User: The target is the lipopolysaccharide export protein LptA from Psychromonas: MKKIKIGLISSALLFSLSAWALESDYVKPIHVSSISQHAKMKNNSITFVDDVLLTQGSIIIKADKLIVTRTAQPNHEQMLAKGNVATFYQTQEDGRPFNAQANSIHYDVAKSKITLTGNAQVKQLDSRINGAKIIYYLNTEELIVMSDKNNEKRVKTVFLPAQFEKNNNKPNSTKEK

The starting design is a 79-residue minibinder: EEVEIDVDELVEAIKERYADRRDPEKPDPVITFRPLRDGRIRLTPSFTDRDGEIFSLSFEAPSYAAVAREAIEDVRSAQ

Computed backbone of the complex, before any changes:
């Protein structure tokens, strides 16, 4: 029986920004932990698996899987969290809690940009916002909600191949509704 | 007291209200929420018109739910 090492790994990214950015979440160190991980050194990536927890100041991301890809430039990591569902939490600048969830959460560290795809939902206090894709900018707290052209009506009409033998069901031609 | 905001409802209302102006071959309207310094939320629906220009609306209210409701009511009341 081979020995299998399973470890929790926490990564600390220390941001040395003089004077003005010390309170903002997006400039604080990023810590990641999980049940297991593996690295692909040729791709400059680390995949964290099972019970993934990412923290950055008040930001908390929980997921089943997190792929972290680094570039040659510091603070330019790309992070892709996946789950059924993955979750995002933050205490915003005014102290209000901000909660989001999606099947996929992408964090572009350089742009301070969170992209939520797949059953994307944001909740703040008395409001719950749903969208096909939601973009959140950590520095402005701007929230962009997109209703994809692939909504239920368009998907049912457009999906069929050029052969046009059947729609997504056998009995009849494509109909709205 | 949680209020569910159906962004698709607002999007469809905009597509109906501005059908003559919006380019139907372009992506659906995009809904942007931005918190303002005074605590209000600005909601800015936008779409590409038939001339290729960006057309946008602007609404402001104390919460995400309130601004979305105001936008839907305004867009529908003009029909």
């Amino acid at each position: 029986m081979k020995k299998i090492k399973i470890g929790l790994i926490s990564s600390a990214l220390l941001f040395s920004l003089s004077a003005w950015a010390l309170e903002s979440d997006y400039v604080k160190p990023i810590h990641v932990s999980s049940i297991s991980q593996h690295a692909k050194m040729k791709n400059n990536s680390i995949t964290f698996v099972d019970d993934v927890l990412l923290t950055q100041g008040s930001i908390i991301i929980k997921a089943d899987k997190l792929i972290v890809t680094r570039t040659a430039q510091p603070n330019h990591e790309q992070m892709l969290a996946k789950g059924n569902v993955a979750t995002f939490y933050q205490t915003q600048e005014d102290g209000r809690p901000f909660n989001a969830q999606a099947n996929s959460i992408h964090y572009d560290v350089a742009k301070s940009k969170i992209t939520l795809t797949g059953n994307a939902q944001v909740k703040q206090l008395d409001s719950r916002i749903n969208g096909a894709k939601i973009i959140y900018y950590l520095n402005t707290e701007e929230l962009i909600v997109m209703s994809d052209k692939n909504n239920e009506k368009r998907v049912k009409t457009v999906f069929l191949p050029a052969q046009f033998e059947k729609n997504n069901n056998k009995p009849n031609s494509t109909k709205e509704k | 007291e949680e209020v569910e905001i159906d962004v698709d409802e607002l999007v469809e209302a905009i597509k109906e209200r501005y059908a003559d102006r919006r380019d139907p071959e372009k992506p659906d309207p995009v809904i942007t929420f931005r918190p303002l310094r005074d605590g209000r939320i600005r909601l800015t629906p936008s779409f590409t018109d038939r001339d290729g220009e960006i057309f946008s609306l602007s609404f402001e209210a104390p919460s995400y739910a309130a601004v979305a409701r105001e936008a839907i009511e305004d867009v529908r009341s003009a029909q």

Where does it sit?

Advisor: Two binder strands pair with target strands through backbone hydrogen bonds. Binder V3 and I5 meet target D126 and R128, while binder I31 and F33 meet target V145 and L143. Two binder helices add contacts. All structures and outcomes here come from computation rather than measurement. Each candidate is compared with the parent, the best design so far.

User: What does A65Q do to binding?

Advisor: Binder A65, in the second helix, hydrogen-bonds through its backbone to target S127. Predicted binding is essentially unchanged, so the parent stays. The binder shifts and glutamine only grazes S127, suggesting that the bond is dispensable.

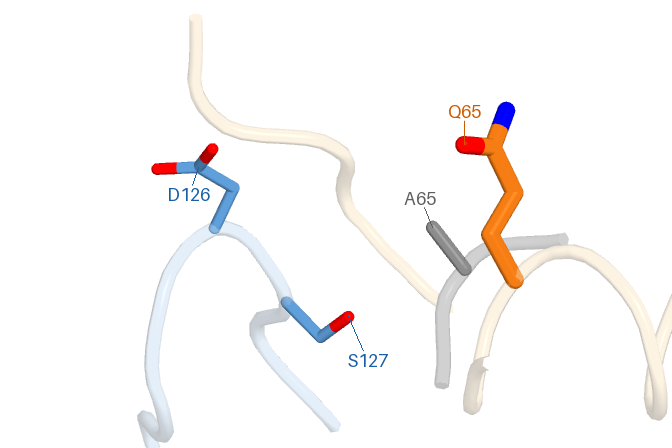
A65Q beside target D126 and S127, with the old side chain gray, the new one orange and target residues blue. Throughout, dashed lines are the polar contacts of just the one model drawn; the discussion ignores those that don't recur across predictions.

User: Is P27S with F33Y and R34Y neutral?

Advisor: In the binder's second strand, F33 rests against target I129 and V145, and R34 brushes target E142. Loop residue P27 has no steady partner. Yes, the set is predicted to be neutral and is not kept. In a shifted pose, Y33 and Y64 add packing against target L143, and Y34 lies against E142. Extra contact need not bring a benefit.

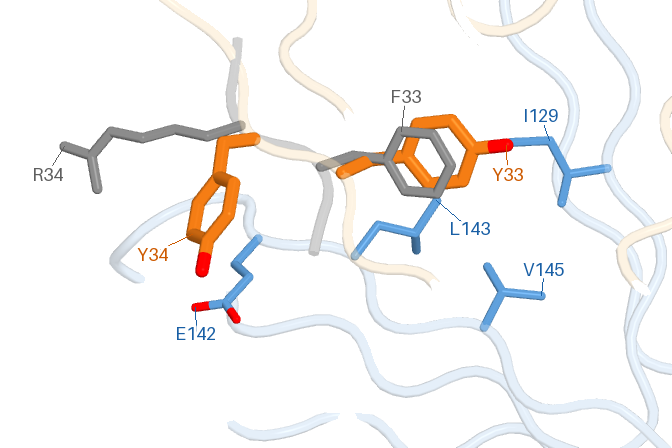
F33Y and R34Y with target I129, E142, L143 and V145.

User: Any binding penalty from E4S, I5N and A65V?

Advisor: In the binder's first strand, E4 hydrogen-bonds to target N130, and I5 pairs with target R128 while covering I129. A65 bonds to target S127. Yes, a penalty is predicted, so the parent stays. V65 rests on S127, but the binder moves and positions 4 and 5 lose those interactions. Polar asparagine probably suits the hydrophobic I129 poorly, though its effect is not isolated.

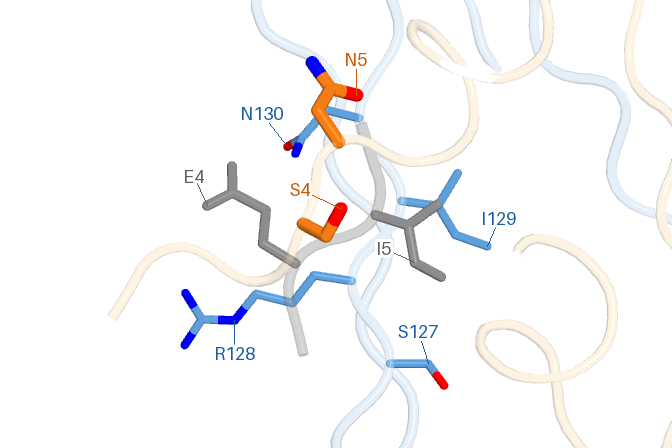
E4S and I5N with target S127, R128, I129 and N130.

User: How does a candidate with P27F, I31L and F33Y fare?

Advisor: Binder I31 pairs with target V145, F33 covers target I129 and V145, and P27 has no lasting contact. It fares about equally in the predictions and is set aside. The pose shifts, but L31 keeps the backbone pairing and Y33 again reaches target L143. These strand positions appear to tolerate similar side chains.

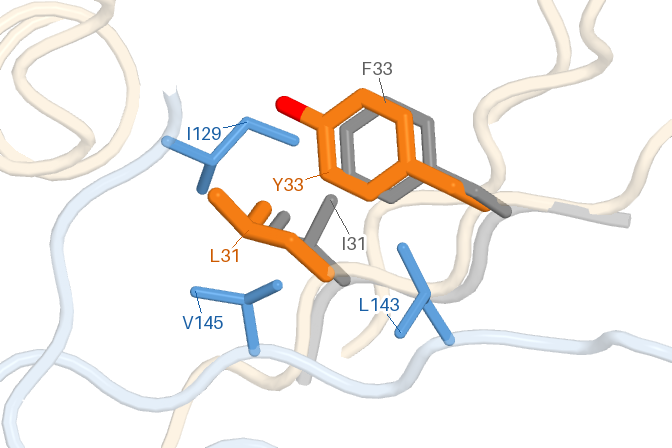
F33Y and I31L with target I129, L143 and V145.

User: Do E1D, P24S and G39D improve binding?

Advisor: Binder E1 grazes target D126, while P24 in a loop and G39 in the third strand have no steady partners. No, the predicted effect is roughly neutral, and the parent stays. With the binder repositioned, D39 forms a salt bridge with target R96 but also nears target D94, so attraction and repulsion may cancel.

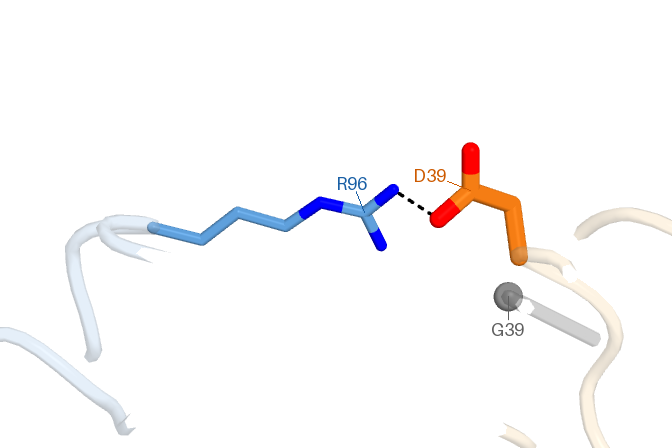
G39D with target R96.

User: What consequence does D28N have?

Advisor: Binder loop residue D28 lightly touches target S147 and K149. Predicted binding becomes stronger, and this candidate becomes the parent. The pose adjusts, and N28 lies against target N150, hydrogen-bonding to it through the backbone. Removing the negative charge may help the loop settle near target D148, which is also acidic.

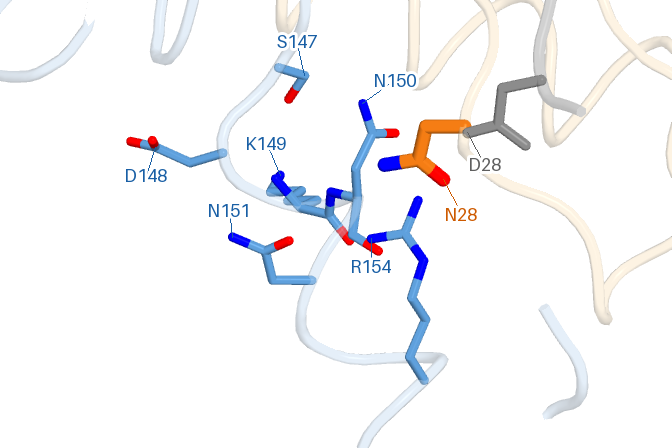
D28N with target S147, D148, K149, N150 and N151.

User: Are E25R, P27E and N28D neutral together?

Advisor: In this binder loop, E25 has no steady partner, P27 brushes target N150, and N28 bonds to it. No, they are predicted to be detrimental and are dropped. D28 rests against target K149 instead, and binder D8 loses its bond to target S147. Restoring aspartate is a likely cause, although the other changes may contribute.

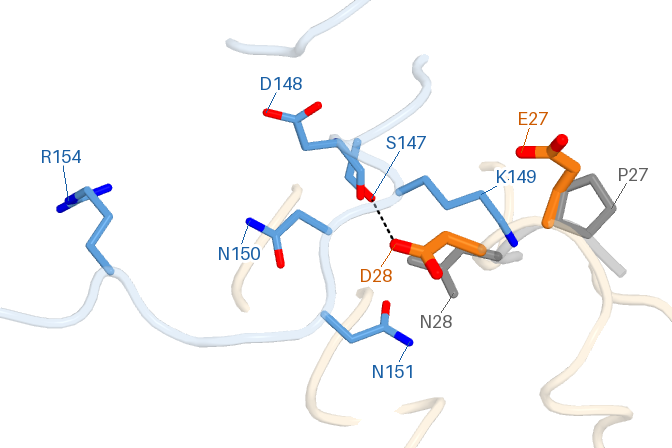
N28D and P27E with target S147, D148, K149, N150 and N151.

User: Is there a penalty for I5Y, P24E and T32W?

Advisor: Binder I5 covers target I129, T32 touches target E142 and I144, and P24 has no stable contact. Yes, the predictions show a penalty, and the parent stays. Y5 keeps the backbone pairing and I129 contact, W32 retains only I144, and binder Y64 loses a hydrogen bond to target Q124. The bulky rings may fit less well, but no single change can be blamed.

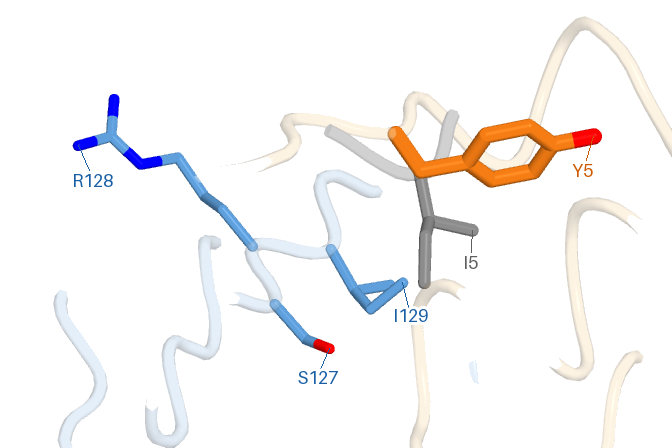
I5Y with target S127, R128 and I129.

User: Briefly, how do E1D, E2I and T44I compare with the parent?

Advisor: At the binder's N-terminus, E1 grazes target D126 and E2 forms salt bridges with target K123 and R128. T44, in the third strand, is off the interface. This candidate is predicted to fare better, and all three changes carry forward. I2 nestles against K123, D126 and R128, while binder R34 gains a salt bridge to target E142. Isoleucine may suit the long hydrocarbon stems of lysine and arginine, though the credit belongs to the set.

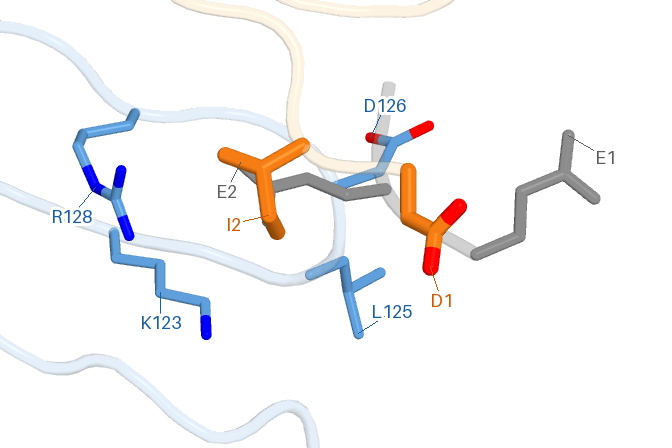
E2I and E1D with target K123, L125, D126 and R128.

User: Does combining D1E, I2E and N28D improve binding?

Advisor: Binder D1 brushes target D126, I2 lies against target K123, D126 and R128, and N28 bonds to target S147 and N151. No, predicted binding worsens, so the parent stays. The binder shifts, leaving E2 and D28 with only glancing contacts. Acids seem less suitable at these two positions, though their effects are not separated here.

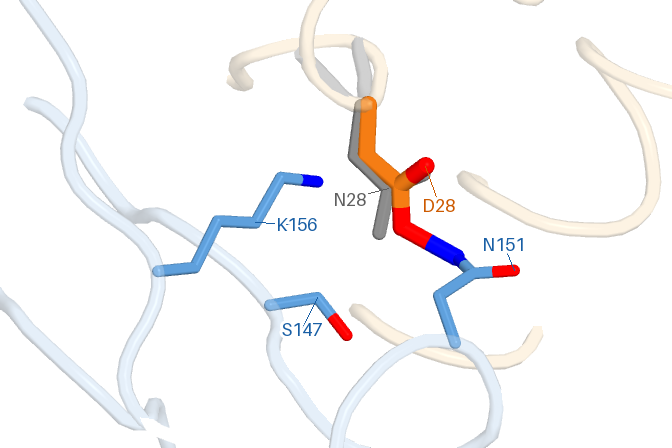
N28D with target S147, N151 and K156, the old binder overlaid on the new pose.

User: What happens with V7I, D8N and R34W?

Advisor: In the binder's first helix, V7 touches target V145 and D8 bonds to target S147. R34 has its salt bridge to target E142. Modelled binding becomes weaker, and the set is dropped. In a shifted pose, I7 also reaches S147 and N8 bonds to target D148, but W34 cannot form the bridge. That loss may matter, since the neutral set containing R34Y had no such bridge to lose. The helix changes could also be responsible.

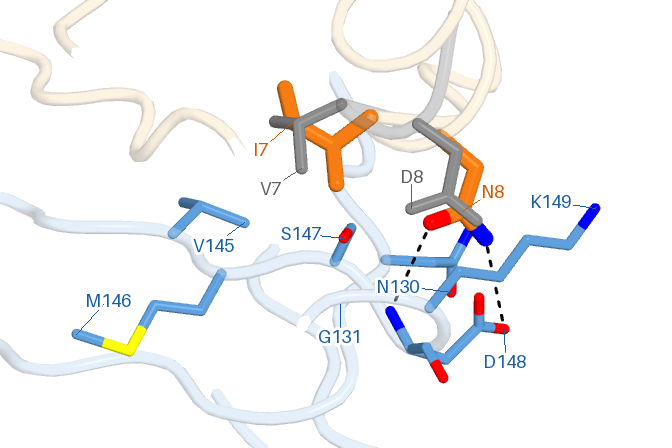
V7I and D8N with target V145, M146, S147 and D148.

User: Is K26A with S58E and A68F neutral?

Advisor: Binder K26 just reaches target N151, while S58 in a loop and A68 in the second helix have no steady partners. No, the set is predicted to be beneficial and gives the new parent. None of the new residues steadily touches the target, so the contacts do not explain the gain.

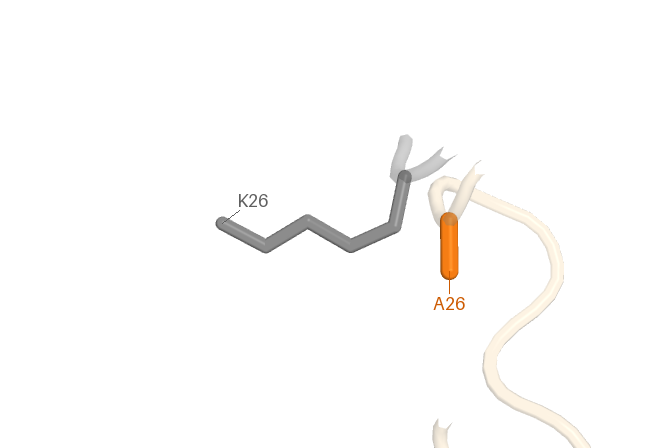
K26A, with no target residue close enough to draw.

User: Any penalty from I5G?

Advisor: Binder I5 pairs with the backbone of target R128 and N130, with its side chain against I129. Yes, a large penalty is predicted, and I5 stays. Glycine keeps the backbone bonds, but the I129 packing disappears and the pose shifts. That hydrophobic contact is probably important, and glycine's flexibility may also loosen the strand.

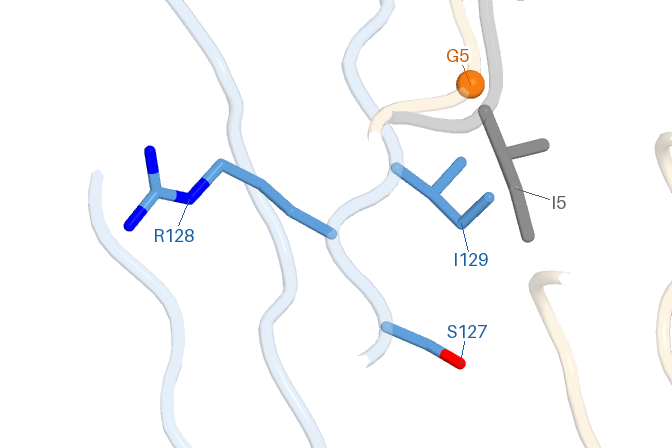
I5G with target S127, R128 and I129.

User: How does R22E fare against the parent?

Advisor: Binder R22 sits in a loop without a steady target contact. The candidate fares about equally in the predictions and is not kept. Glutamate finds no partner either, which probably explains why the charge reversal is tolerated.

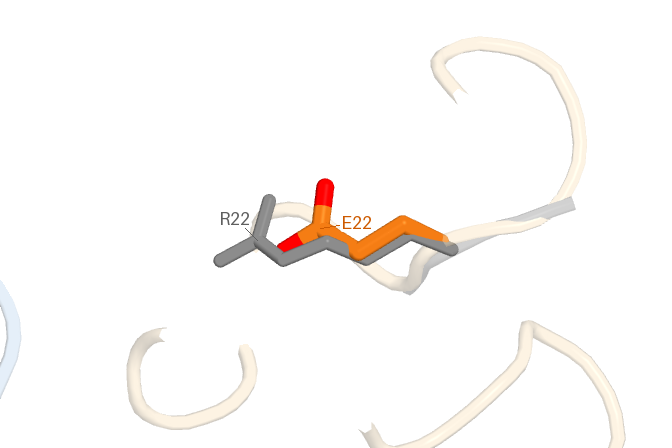
R22E, with the old binder overlaid on the new pose and no target residue near enough to show.

User: Does A26G improve binding?

Advisor: Binder loop residue A26 makes no lasting contact with the target. No, it is predicted to be roughly neutral, so alanine stays. Glycine makes none either, and the methyl group appears to matter little.

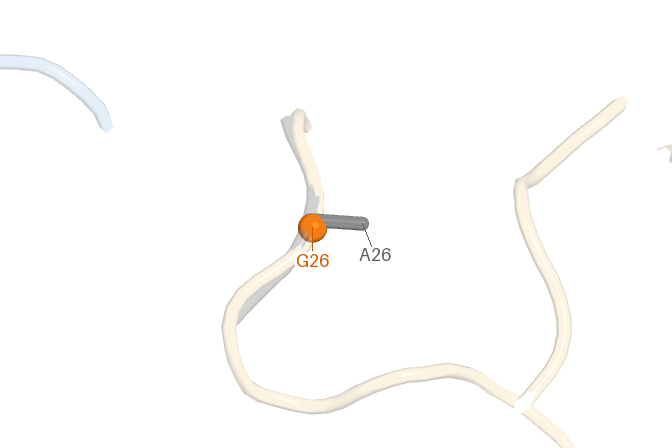
A26G, with the old binder laid over the new pose and no target residue within drawing range.

User: What effect does P35K have?

Advisor: Binder P35, in the second strand, rests against target E141. Predicted binding becomes weaker, so proline stays. Lysine gains a hydrogen bond to target Q92 and salt bridges with target D94 and E141, so the contacts alone do not explain the loss. Exposed polar interactions may not make up for proline's rigidity and compact fit.

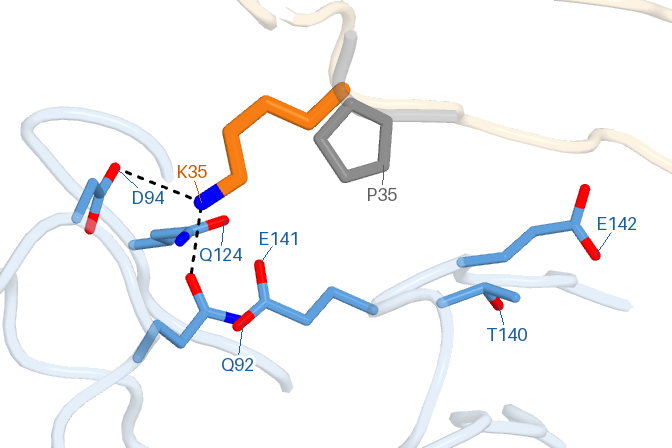
P35K with target Q92, D94 and E141.

User: Is the combination of V7Y, T32L and Y64Q neutral?

Advisor: Binder V7 touches target V145, T32 touches target E142, and Y64 lies across target Q124 and I129. No, it is predicted to be highly detrimental and is dropped. The binder moves, Y7 extends to target M146 and S147, L32 stays on E142, and Q64 trades the ring's packing for a bond to target S127. Uncovering I129 and crowding position 7 are both plausible causes.

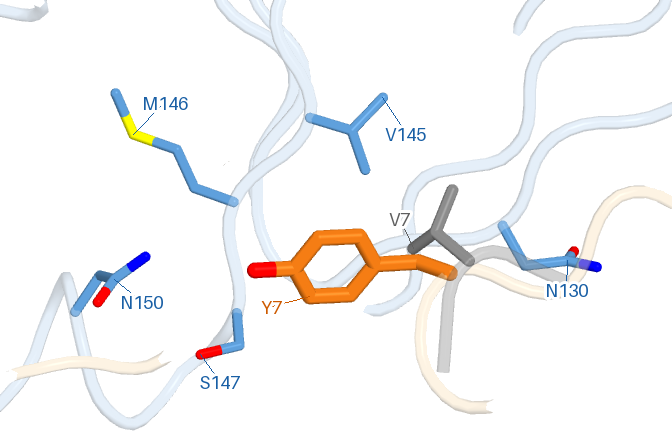
V7Y with target V145, M146 and S147, the old binder superimposed on the new pose.

User: Does E4D carry a penalty?

Advisor: Binder E4 lies against target R128, forms a salt bridge with it and hydrogen-bonds to target N130. No penalty is predicted, and no bonus either, so the parent stays. The shorter aspartate keeps only the salt bridge, suggesting that the other contacts are dispensable.

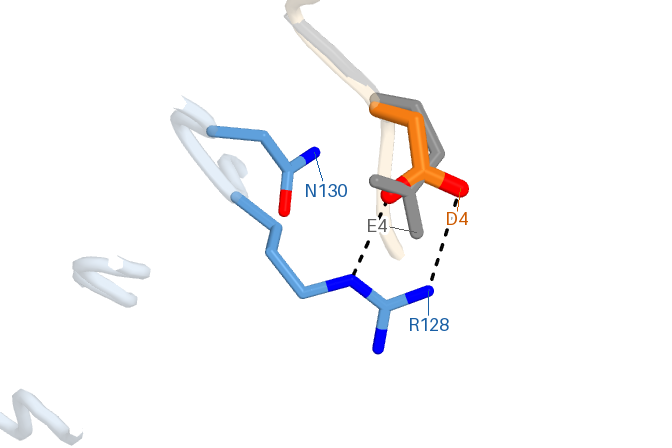
E4D with target R128 and N130.

User: Which design is best overall?

Advisor: The one carrying E1D, E2I, K26A, D28N, T44I, S58E and A68F. It is predicted to bind far better than the start, with a confidently modelled interface. Its sequence is: DIVEIDVDELVEAIKERYADRRDPEAPNPVITFRPLRDGRIRLIPSFTDRDGEIFSLEFEAPSYAAVFREAIEDVRSAQ

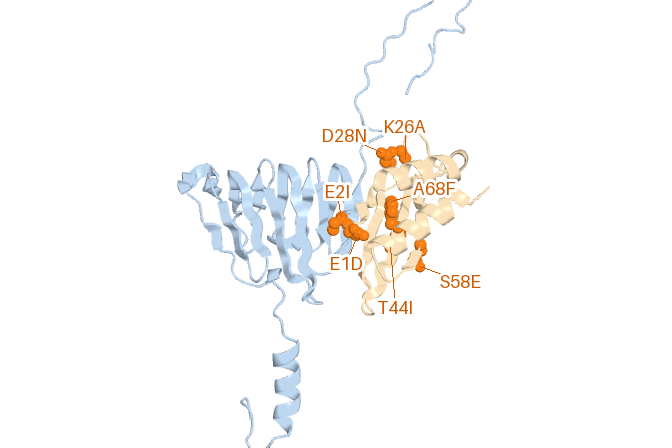
The final complex, with the target pale blue, the binder pale orange and side chains that differ from the start as orange spheres.

User: What does this target want from a binder?

Advisor: The predictions favor backbone pairing along two target stretches, D126 to N130 and L143 to V145, with hydrophobic side chains covering I129 and V145. Binder I5, V7, F33 and Y64 supply that cover. The evidence is clearest for isoleucine at position 5, while position 33 appears to accept phenylalanine or tyrosine.

Around this core, they favor neutral asparagine at binder position 28 and proline at 35. Isoleucine at 2, an aromatic ring at 64 and arginine at 34 facing target E142 also look useful, though that support comes from combined changes.

They disfavor glycine at 5, aspartate at 28 and lysine at 35. Asparagine at 5 and large rings at 5, 7 or 32 also deserve caution, since each appears only in a combination with weaker predicted binding.